The target was a bacterial RNA polymerase sigma-70 factor of the ECF subfamily.

Target sequence: MERIDEPKESMGDSEGLFRIYYPRLCDFAKRYLMDSDEAEDVVQDAFVAFLEQETYLDIQPNAVKAFLYTTVKNACLNKLRHEKVKTRYHQHNLPPLTDNTYALNSMIHAEVIGEIHKAIQSLPSGCALVVKMGYLEGLKNPQIAEELGISVNTVKSQKQRGLQLLKELLKPATFMLLLSLFS

Starting minibinder: PPRYVLVMVELRNRVTGRIIRLVGAIEESKRPELEPITRELQAMYDRGATNSQLLERYFPLKAQ

Computed backbone of the complex, before any changes:
């Protein structure tokens, strides 16, 4: 931070982590993008996102590494999808995101899902049901409304209220991952 | 060997008005120069410098 006055701690040695992983993440991103400037851009964005969360992150070093690599990989794949749309006829079937990092993604998902389940259990019951149905079970708002016997507008307001409460209950990184995984 | 610290500087995109953030490492002895460095980075950014050019100019990664 330009305001480096108190960089204590969320990962113990953020300068050390940066020195070790920044060049490695750049090399990793270049496998997808083949442009050093674009690779450095996505790695920069990943570190900005991570450091903005540092005061709320209590994550083991391996989970930090997995977060950074997953974030960079997803950003690279999103850039590749956007480039295909810009430069050639749009294809309706992009390859699914199946890769050799599945174990890392599974580890992140398990920790995130556990934290999310705990937080949902602490919500008021109306919000908890709507959030579970929408975000975990994939039901659309009209389906939720029909199942619960409430209006679609009530479902929307309960979802918004539930997300507000989850933002306060979840670690910021978990909340950001929730939004990216279920959007 | 000099001690390094991690810094994050904020630059303004003159076209969009958005703030971008740039992360780099500088020598701790150069921390008081961060404000003039940020002004120079802003000027380079205004002229269209890429993040890589900005980083190479003021936050080079040293050999490990």
């Amino acid at each position: 931070m330009e305001r480096i006055d108190e960089p204590k701690e969320s990962m113990g040695d953020s300068e050390g982590l940066f020195r070790i992983y920044y060049p490695r993440l750049c090399d990793f991103a270049k496998r997808y993008l083949m442009d050093s400037d674009e690779a450095e851009d996505v790695v920069q964005d990943a570190f900005v996102a991570f450091l903005e969360q540092e005061t709320y992150l209590d994550i083991q070093p391996n989970a930090v590494k997995a977060f950074l690599y997953t974030t960079v990989k997803n950003a690279c794949l999103n850039k590749l999808r956007h480039e295909k749309v810009k430069t050639r006829y749009h294809q309706h079937n992009l390859p699914p995101l199946t890769d050799n990092t599945y174990a890392l993604n599974s580890m992140i998902h398990a920790e995130v899902i556990g934290e999310i389940h705990k937080a949902i259990q602490s919500l008021p019951s109306g919000c908890a049901l709507v959030v579970k149905m929408g975000y975990l079970e994939g039901l659309k708002n009209p389906q939720i409304a029909e199942e619960l016997g409430i209006s679609v507008n009530t479902v929307k307001s309960q979802k918004q209220r539930g997300l507000q409460l989850l933002k306060e209950l979840l670690k910021p990184a978990t909340f950001m991952l929730l939004l990216s995984l279920f959007s | 060997p000099p001690r390094y610290v991690l810094v994050m500087v904020e630059l303004r995109n003159r076209v969009t008005g958005r703030i971008i953030r740039l992360v780099g490492a500088i020598e701790e002895s150069k921390r008081p120069e961060l404000e003039p460095i940020t002004r120079e980075l802003q000027a380079m950014y205004d002229r269209g410098a890429t993040n890589s050019q900005l980083l190479e100019r003021y936050f080079p990664l040293k050999a490990q």

Every structure and binding outcome here was predicted by computation rather than measured.

The first mutant changed the binder's leucine 22 to phenylalanine and leucine 61 to isoleucine. Leu22, on the second strand, had rested against target Gln44, and Leu61, in the C-terminal loop, against target Phe18 and Tyr22. Predicted binding was unchanged, so the starting design remained the incumbent, the best design so far and the parent of the next mutant. Phe22 kept the Gln44 contact, while Ile61 held only Tyr22. Binder Leu55 left target Glu40 and Gln44 for Phe18, suggesting that packing was merely redistributed.

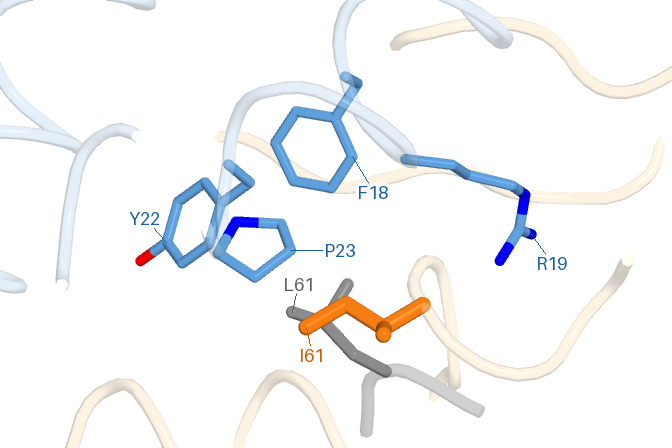
Leucine 61 to isoleucine, with the old side chain in gray, the new one in orange, and target Phe18, Arg19, Tyr22 and Pro23 in blue. Throughout, dashed lines are the polar contacts of just the one model drawn; the text goes by what most predictions agree on, which may be fewer bonds.

Next came tyrosine 4 to arginine, on the first strand, where the tyrosine had lain against target Glu15. The modelled interaction got stronger, and this mutant became the incumbent. Arg4 still touched Glu15, but the binder shifted and its Leu22 lost target Gln44. A positive side chain plausibly suited the acidic neighbour, although no salt bridge appeared.

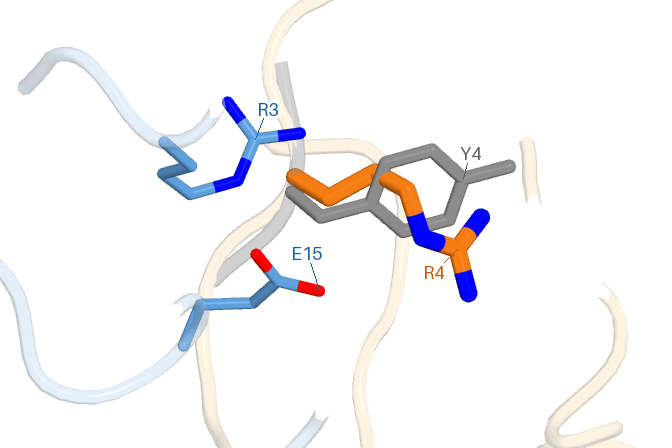
Tyrosine 4 to arginine near target Arg3 and Glu15, with the old binder laid onto the new pose.

Valine 5 to alanine was then paired with arginine 21 to valine. Binder Val5 had only grazed target Glu15, whereas Arg21, on the second strand, had leaned on target Val48. Predicted binding was sharply reduced, and the pair was dropped. The mutant could not be placed reliably on the target. Losing the long arginine, which had formed a salt bridge with target Glu52 in the starting design, seemed the likelier cause, but the two effects could not be separated.

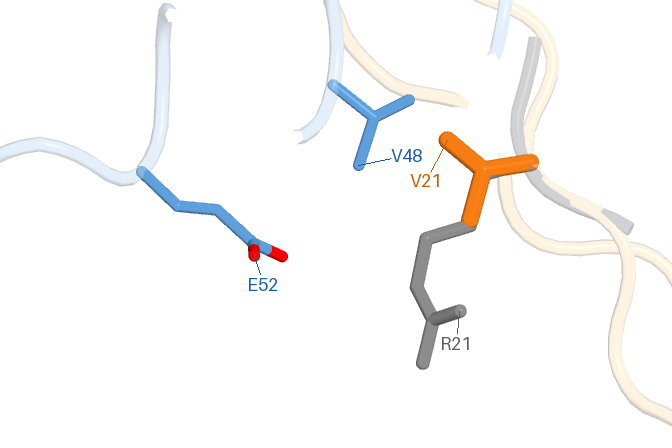
Arginine 21 to valine, laid onto the earlier design's pose beside target Val48 and Glu52.

Another mutant returned arginine 4 to tyrosine and changed asparagine 51 to arginine. Arg4 had touched target Glu15, and Asn51, on the second helix, had hydrogen-bonded to target Asp41. Predicted binding stayed level, and the incumbent stood. In a shifted pose, Tyr4 met target Glu15 and Arg19, while Arg51 formed salt bridges with target Asp41 and Asp45. Because the mutant undid an earlier improvement, a gain at position 51 may have been cancelled at position 4.

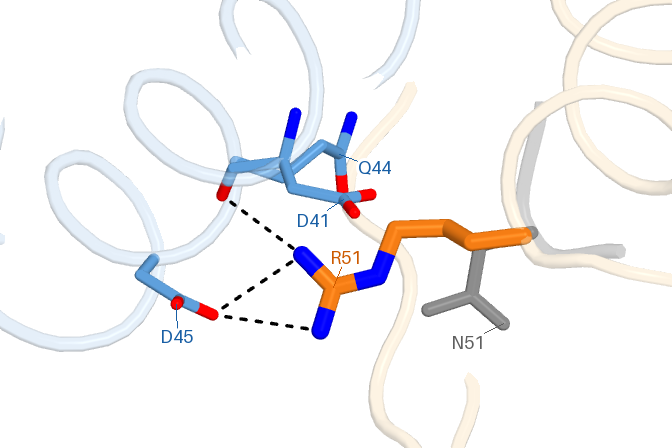
Asparagine 51 to arginine among target Asp41, Gln44 and Asp45, with the old binder laid onto the new pose.

Alanine 25 to leucine enlarged a second-strand residue that had scarcely reached target Glu15. The mutation was predicted to strengthen binding and was carried forward. Leu25 settled against target Phe18 and Arg19, probably covering nonpolar surface beyond the reach of a methyl group. As the pose moved, binder Arg3 gained a salt bridge to target Glu15, while some contacts lapsed, including that of binder Arg4 with Glu15 and the hydrogen bond from binder Asn51 to target Asp41.

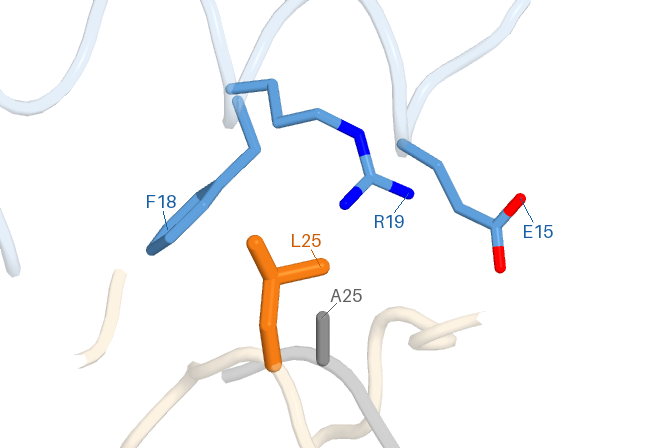
Alanine 25 to leucine beside target Glu15, Phe18 and Arg19.

Lysine 62 to arginine altered a C-terminal loop residue with no lasting hold on the target. Predicted binding was unchanged, and the mutation was not kept. Arg62 found no partner either, which may explain the result. The salt bridge between binder Arg3 and target Glu15 disappeared at no evident cost.

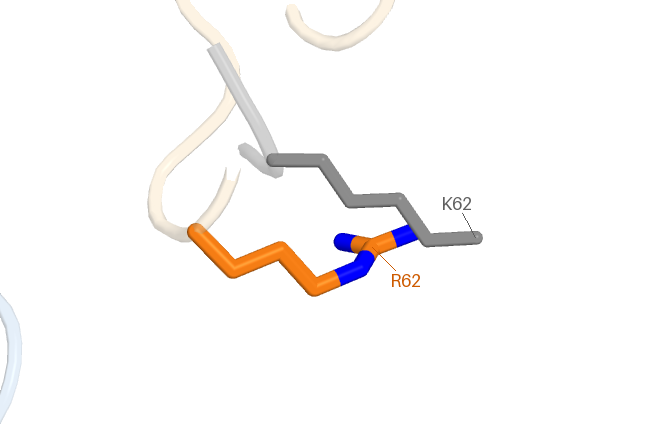
Lysine 62 to arginine, with no target residue close enough to draw.

The next mutant combined asparagine 51 to arginine with lysine 62 to arginine. In the incumbent, Asn51 only brushed target Asp41, and Lys62 had no steady partner. Predicted binding was improved, and both arginines were adopted. The binder repositioned, with Arg51 forming salt bridges to target Asp41 and Asp45, hydrogen-bonding to the Asp41 backbone and lying along target Gln44. Arg62 now paired with target Glu40 and touched target Phe18 and Tyr22. Since Arg62 alone had made no difference, Arg51 appeared necessary for the gain, perhaps working with it. Arginine's long reach and broad charged tip suited two aspartates one helical turn apart.

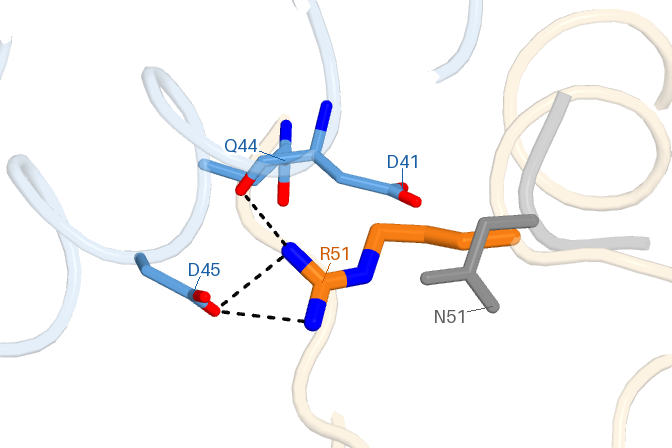
Asparagine 51 to arginine facing target Asp41, Gln44 and Asp45, with the old binder superimposed on the new pose.

Arginine 21 to leucine was tried alongside glutamate 35 to alanine. Arg21 had contacted target Val48 and formed a salt bridge with target Glu52, while Glu35, on the first helix, had no regular target contact. The modelled interaction got much weaker, and the incumbent stayed. No dependable pose emerged. Leucine could not replace arginine's charge, which again cast suspicion on position 21, though the second mutation might have contributed.

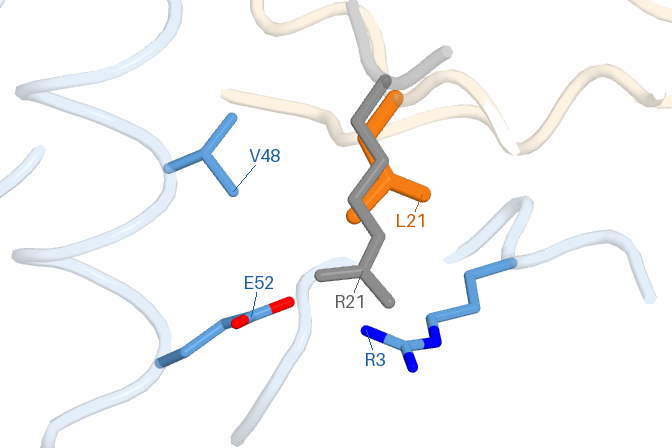
Arginine 21 to leucine, laid onto the earlier design's pose near target Arg3, Val48 and Glu52.

Leucine 25 to isoleucine reshaped the side chain lying against target Phe18 and Arg19. Predicted binding was reduced, so leucine was retained. Ile25 kept both neighbours and added target Glu15, so the contacts did not explain the loss. Branching closer to the backbone may have fitted this surface less well.

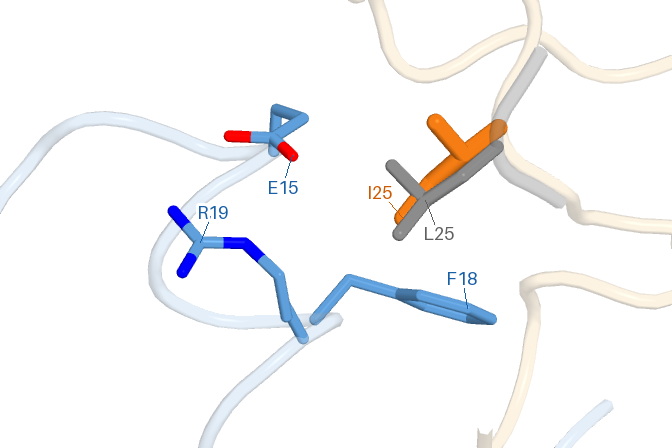
Leucine 25 to isoleucine beside target Glu15, Phe18 and Arg19.

Tyrosine 58 to alanine came with glutamine 64 to methionine. Tyr58, on the second helix, had not engaged the target consistently, and the terminal Gln64 had just skimmed target Arg19. Together they were predicted to strengthen binding, giving a new incumbent. Ala58 had no steady contact, but Met64 nestled against target Ala128, Leu129 and Lys132 and made a backbone hydrogen bond to Arg19. Binder Ala63 gained target Phe18, Tyr22 and Pro23, while binder Arg62 released Phe18. The flexible, nonpolar methionine plausibly anchored the tail, although removing the bulky tyrosine may also have helped it settle.

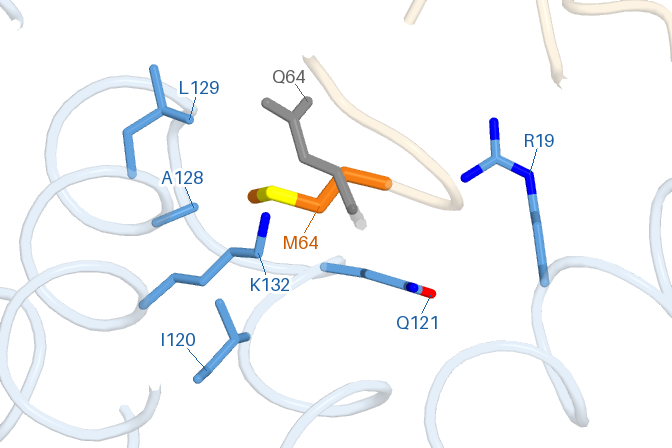
Glutamine 64 to methionine near target Arg19, Ala128, Leu129 and Lys132, with the old binder laid onto the new pose.

The following mutant changed arginine 62 to isoleucine and methionine 64 to glutamine. Arg62 had held target Tyr22 and Glu40, and Met64 had held target Arg19 and the patch around Leu129. The modelled interaction weakened, and neither mutation was kept. Ile62 touched target Phe18 and Tyr22 but could form no salt bridge, and Gln64 only glanced off target Lys132. Binder Ala63 also lost both aromatic neighbours. A loosened tail was the likely reason, with either mutation possibly responsible.

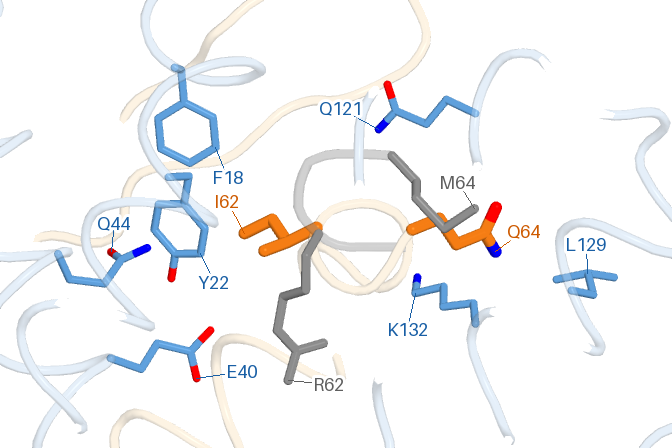
Arginine 62 to isoleucine and methionine 64 to glutamine, with target residues including Phe18, Tyr22, Glu40, Leu129 and Lys132.

Arginine 21 to tyrosine, made alone, replaced the binder residue that spanned target Val48 and Glu52. Predicted binding fell steeply, and arginine stayed. Tyr21 made no persistent contact, the pose shifted, and binder Val23 came away from target Val48 and Leu51. This isolated position 21. Together with the valine and leucine mutants, it suggested that a long, positive side chain there held the neighbouring hydrophobic contacts in place.

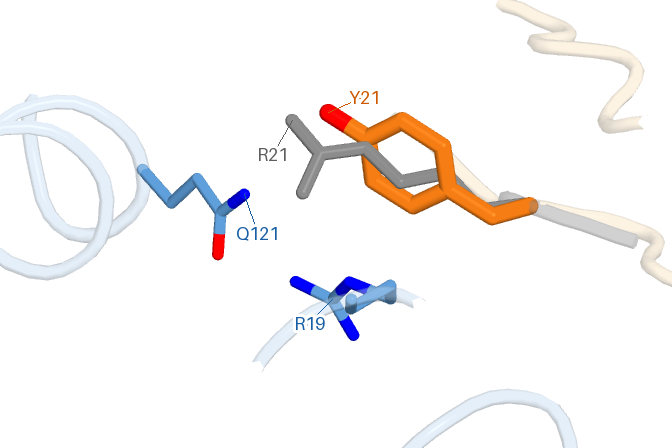
Arginine 21 to tyrosine, with target Arg19 and Gln121 drawn and the old binder laid onto the new pose.

The binder's arginine 3 to glutamine was then combined with arginine 31 to leucine. The former, in the N-terminal loop, had only brushed target Met11, and the latter, on the first helix, had no stable partner. Predicted binding did not change, and neither did the incumbent. Neither replacement engaged the target steadily, so both charges seemed dispensable.

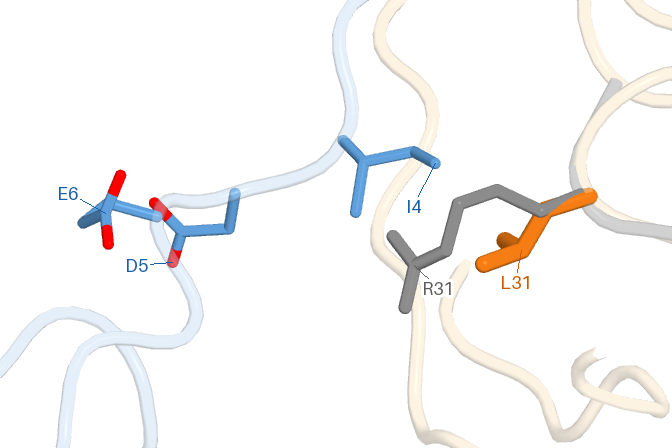
Arginine 31 to leucine near target Ile4, Asp5 and Glu6.

Valine 15 to alanine trimmed a binder loop residue that lay clear of the target. The modelled interaction was about as strong as before, and the mutation was set aside. Ala15 was also out of contact, presumably leaving little to gain or lose.

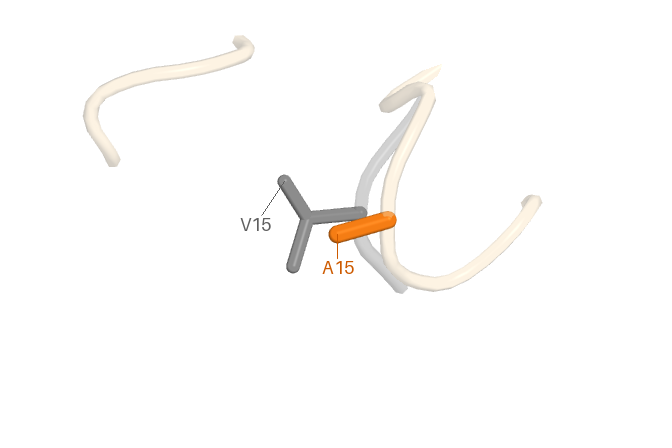
Valine 15 to alanine, with no target residue near enough to show.

Serine 29 to alanine removed a hydroxyl group from another loop position without a target partner. With predicted binding unchanged, the incumbent remained. Ala29 made no contact either, consistent with a position outside the interface.

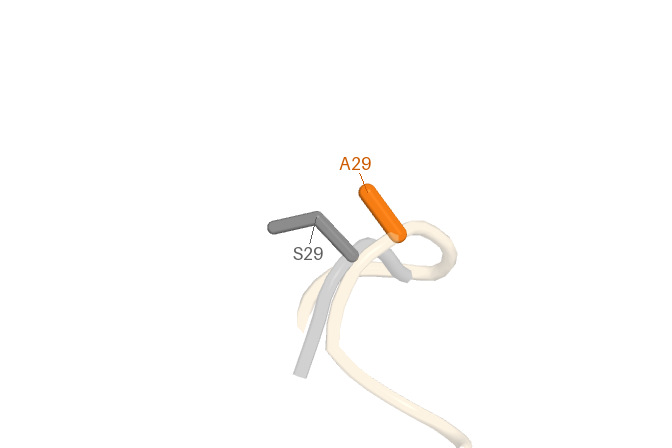
Serine 29 to alanine, with no target residue within drawing range.

Arginine 31 to leucine was next made by itself, at the first-helix site where arginine had lacked a lasting contact. It left predicted binding level and was not adopted. Leu31 did reach the target's Arg3, but this contact with a loop near the target's N terminus apparently added little.

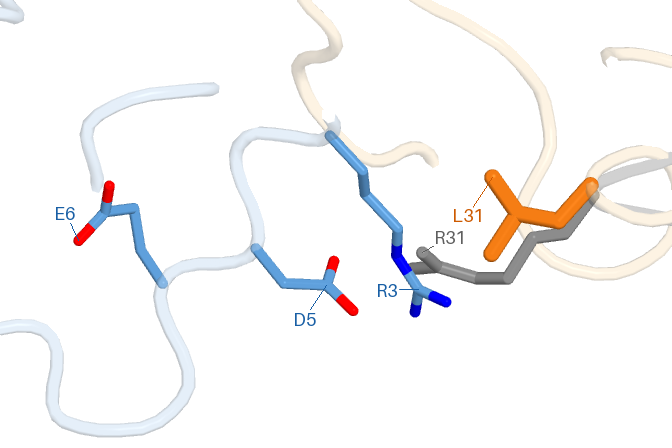
Arginine 31 to leucine near target Arg3, Asp5 and Glu6.

Proline 1 to serine changed the binder's first residue, which had stayed off the target. Predicted binding was unchanged, and proline was retained. Ser1 was equally uninvolved, probably because this end of the chain lay too far away.

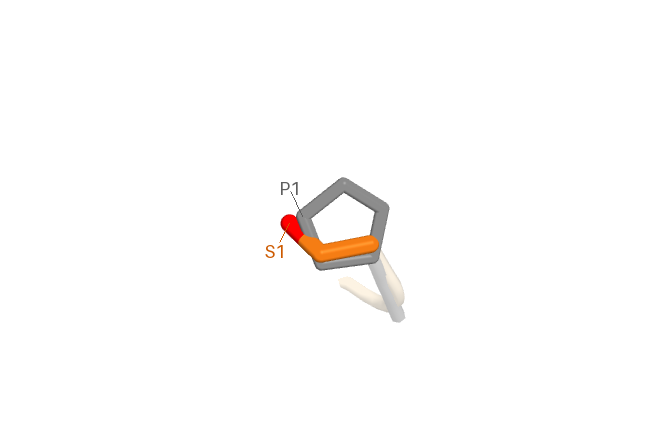
Proline 1 to serine, with no target residue close enough to appear.

Valine 23 to glutamine was paired with glutamate 35 to glycine. Val23, on the second strand, had sat among target Phe18, Val48 and Leu51, with a backbone hydrogen bond to target Gln44, while Glu35 had no steady contact. The pair was predicted to weaken binding greatly and was discarded. No reliable placement was found. A polar amide probably suited that hydrophobic patch poorly, though glycine could also have destabilized the binder's first helix.

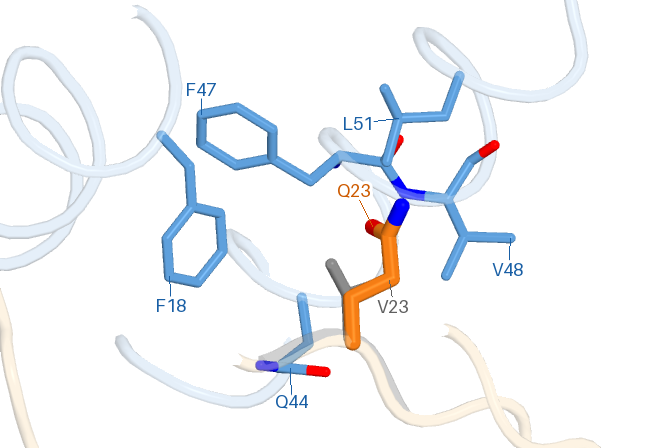
Valine 23 to glutamine, laid onto the earlier design's pose among target Phe18, Gln44, Phe47, Val48 and Leu51.

The best design overall carried tyrosine 4 to arginine, alanine 25 to leucine, asparagine 51 to arginine, tyrosine 58 to alanine, lysine 62 to arginine and glutamine 64 to methionine. Its predicted binding was far stronger than that of the starting design, and its interface was modelled with confidence.

Final sequence: PPRRVLVMVELRNRVTGRIIRLVGLIEESKRPELEPITRELQAMYDRGATRSQLLERAFPLRAM

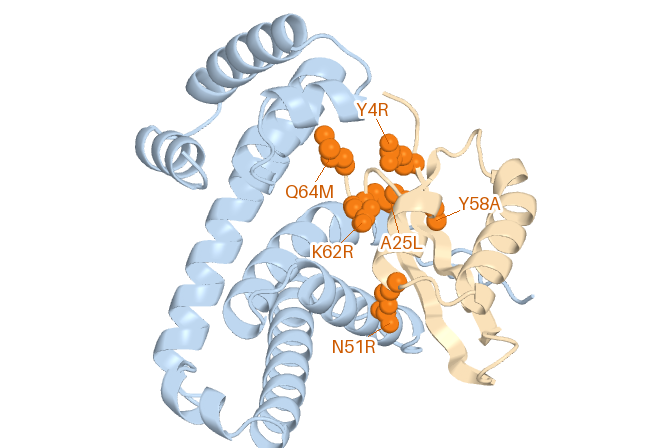
The whole final complex, with the target in pale blue, the binder in pale orange and the side chains that differ from the start as orange spheres.

Against this target, the predictions favored a nonpolar strand surface flanked by arginines. Binder Leu6, Met8, Val23 and Leu25 together covered target Phe18, Val48 and Leu51, with leucine preferred over alanine or isoleucine at position 25. Binder Arg21 paired with target Glu52, Arg51 with target Asp41 and Asp45, and Arg62 with target Glu40. Arginine was also favored at binder position 4, though less explicably, since it ended up near the like charge of target Arg19. At the binder's tail, a small Ala63 fitted against target Phe18, Tyr22 and Pro23, and a long, nonpolar Met64 reached the patch around target Leu129.

The predictions argued most clearly against replacing binder Arg21. On the less certain evidence of paired mutations, they also disfavored polar residues at binder positions 23 and 64 and the loss of charge at 62. The mutations tried at positions 1, 3, 15, 29 and 31, away from the main interface, brought no predicted benefit.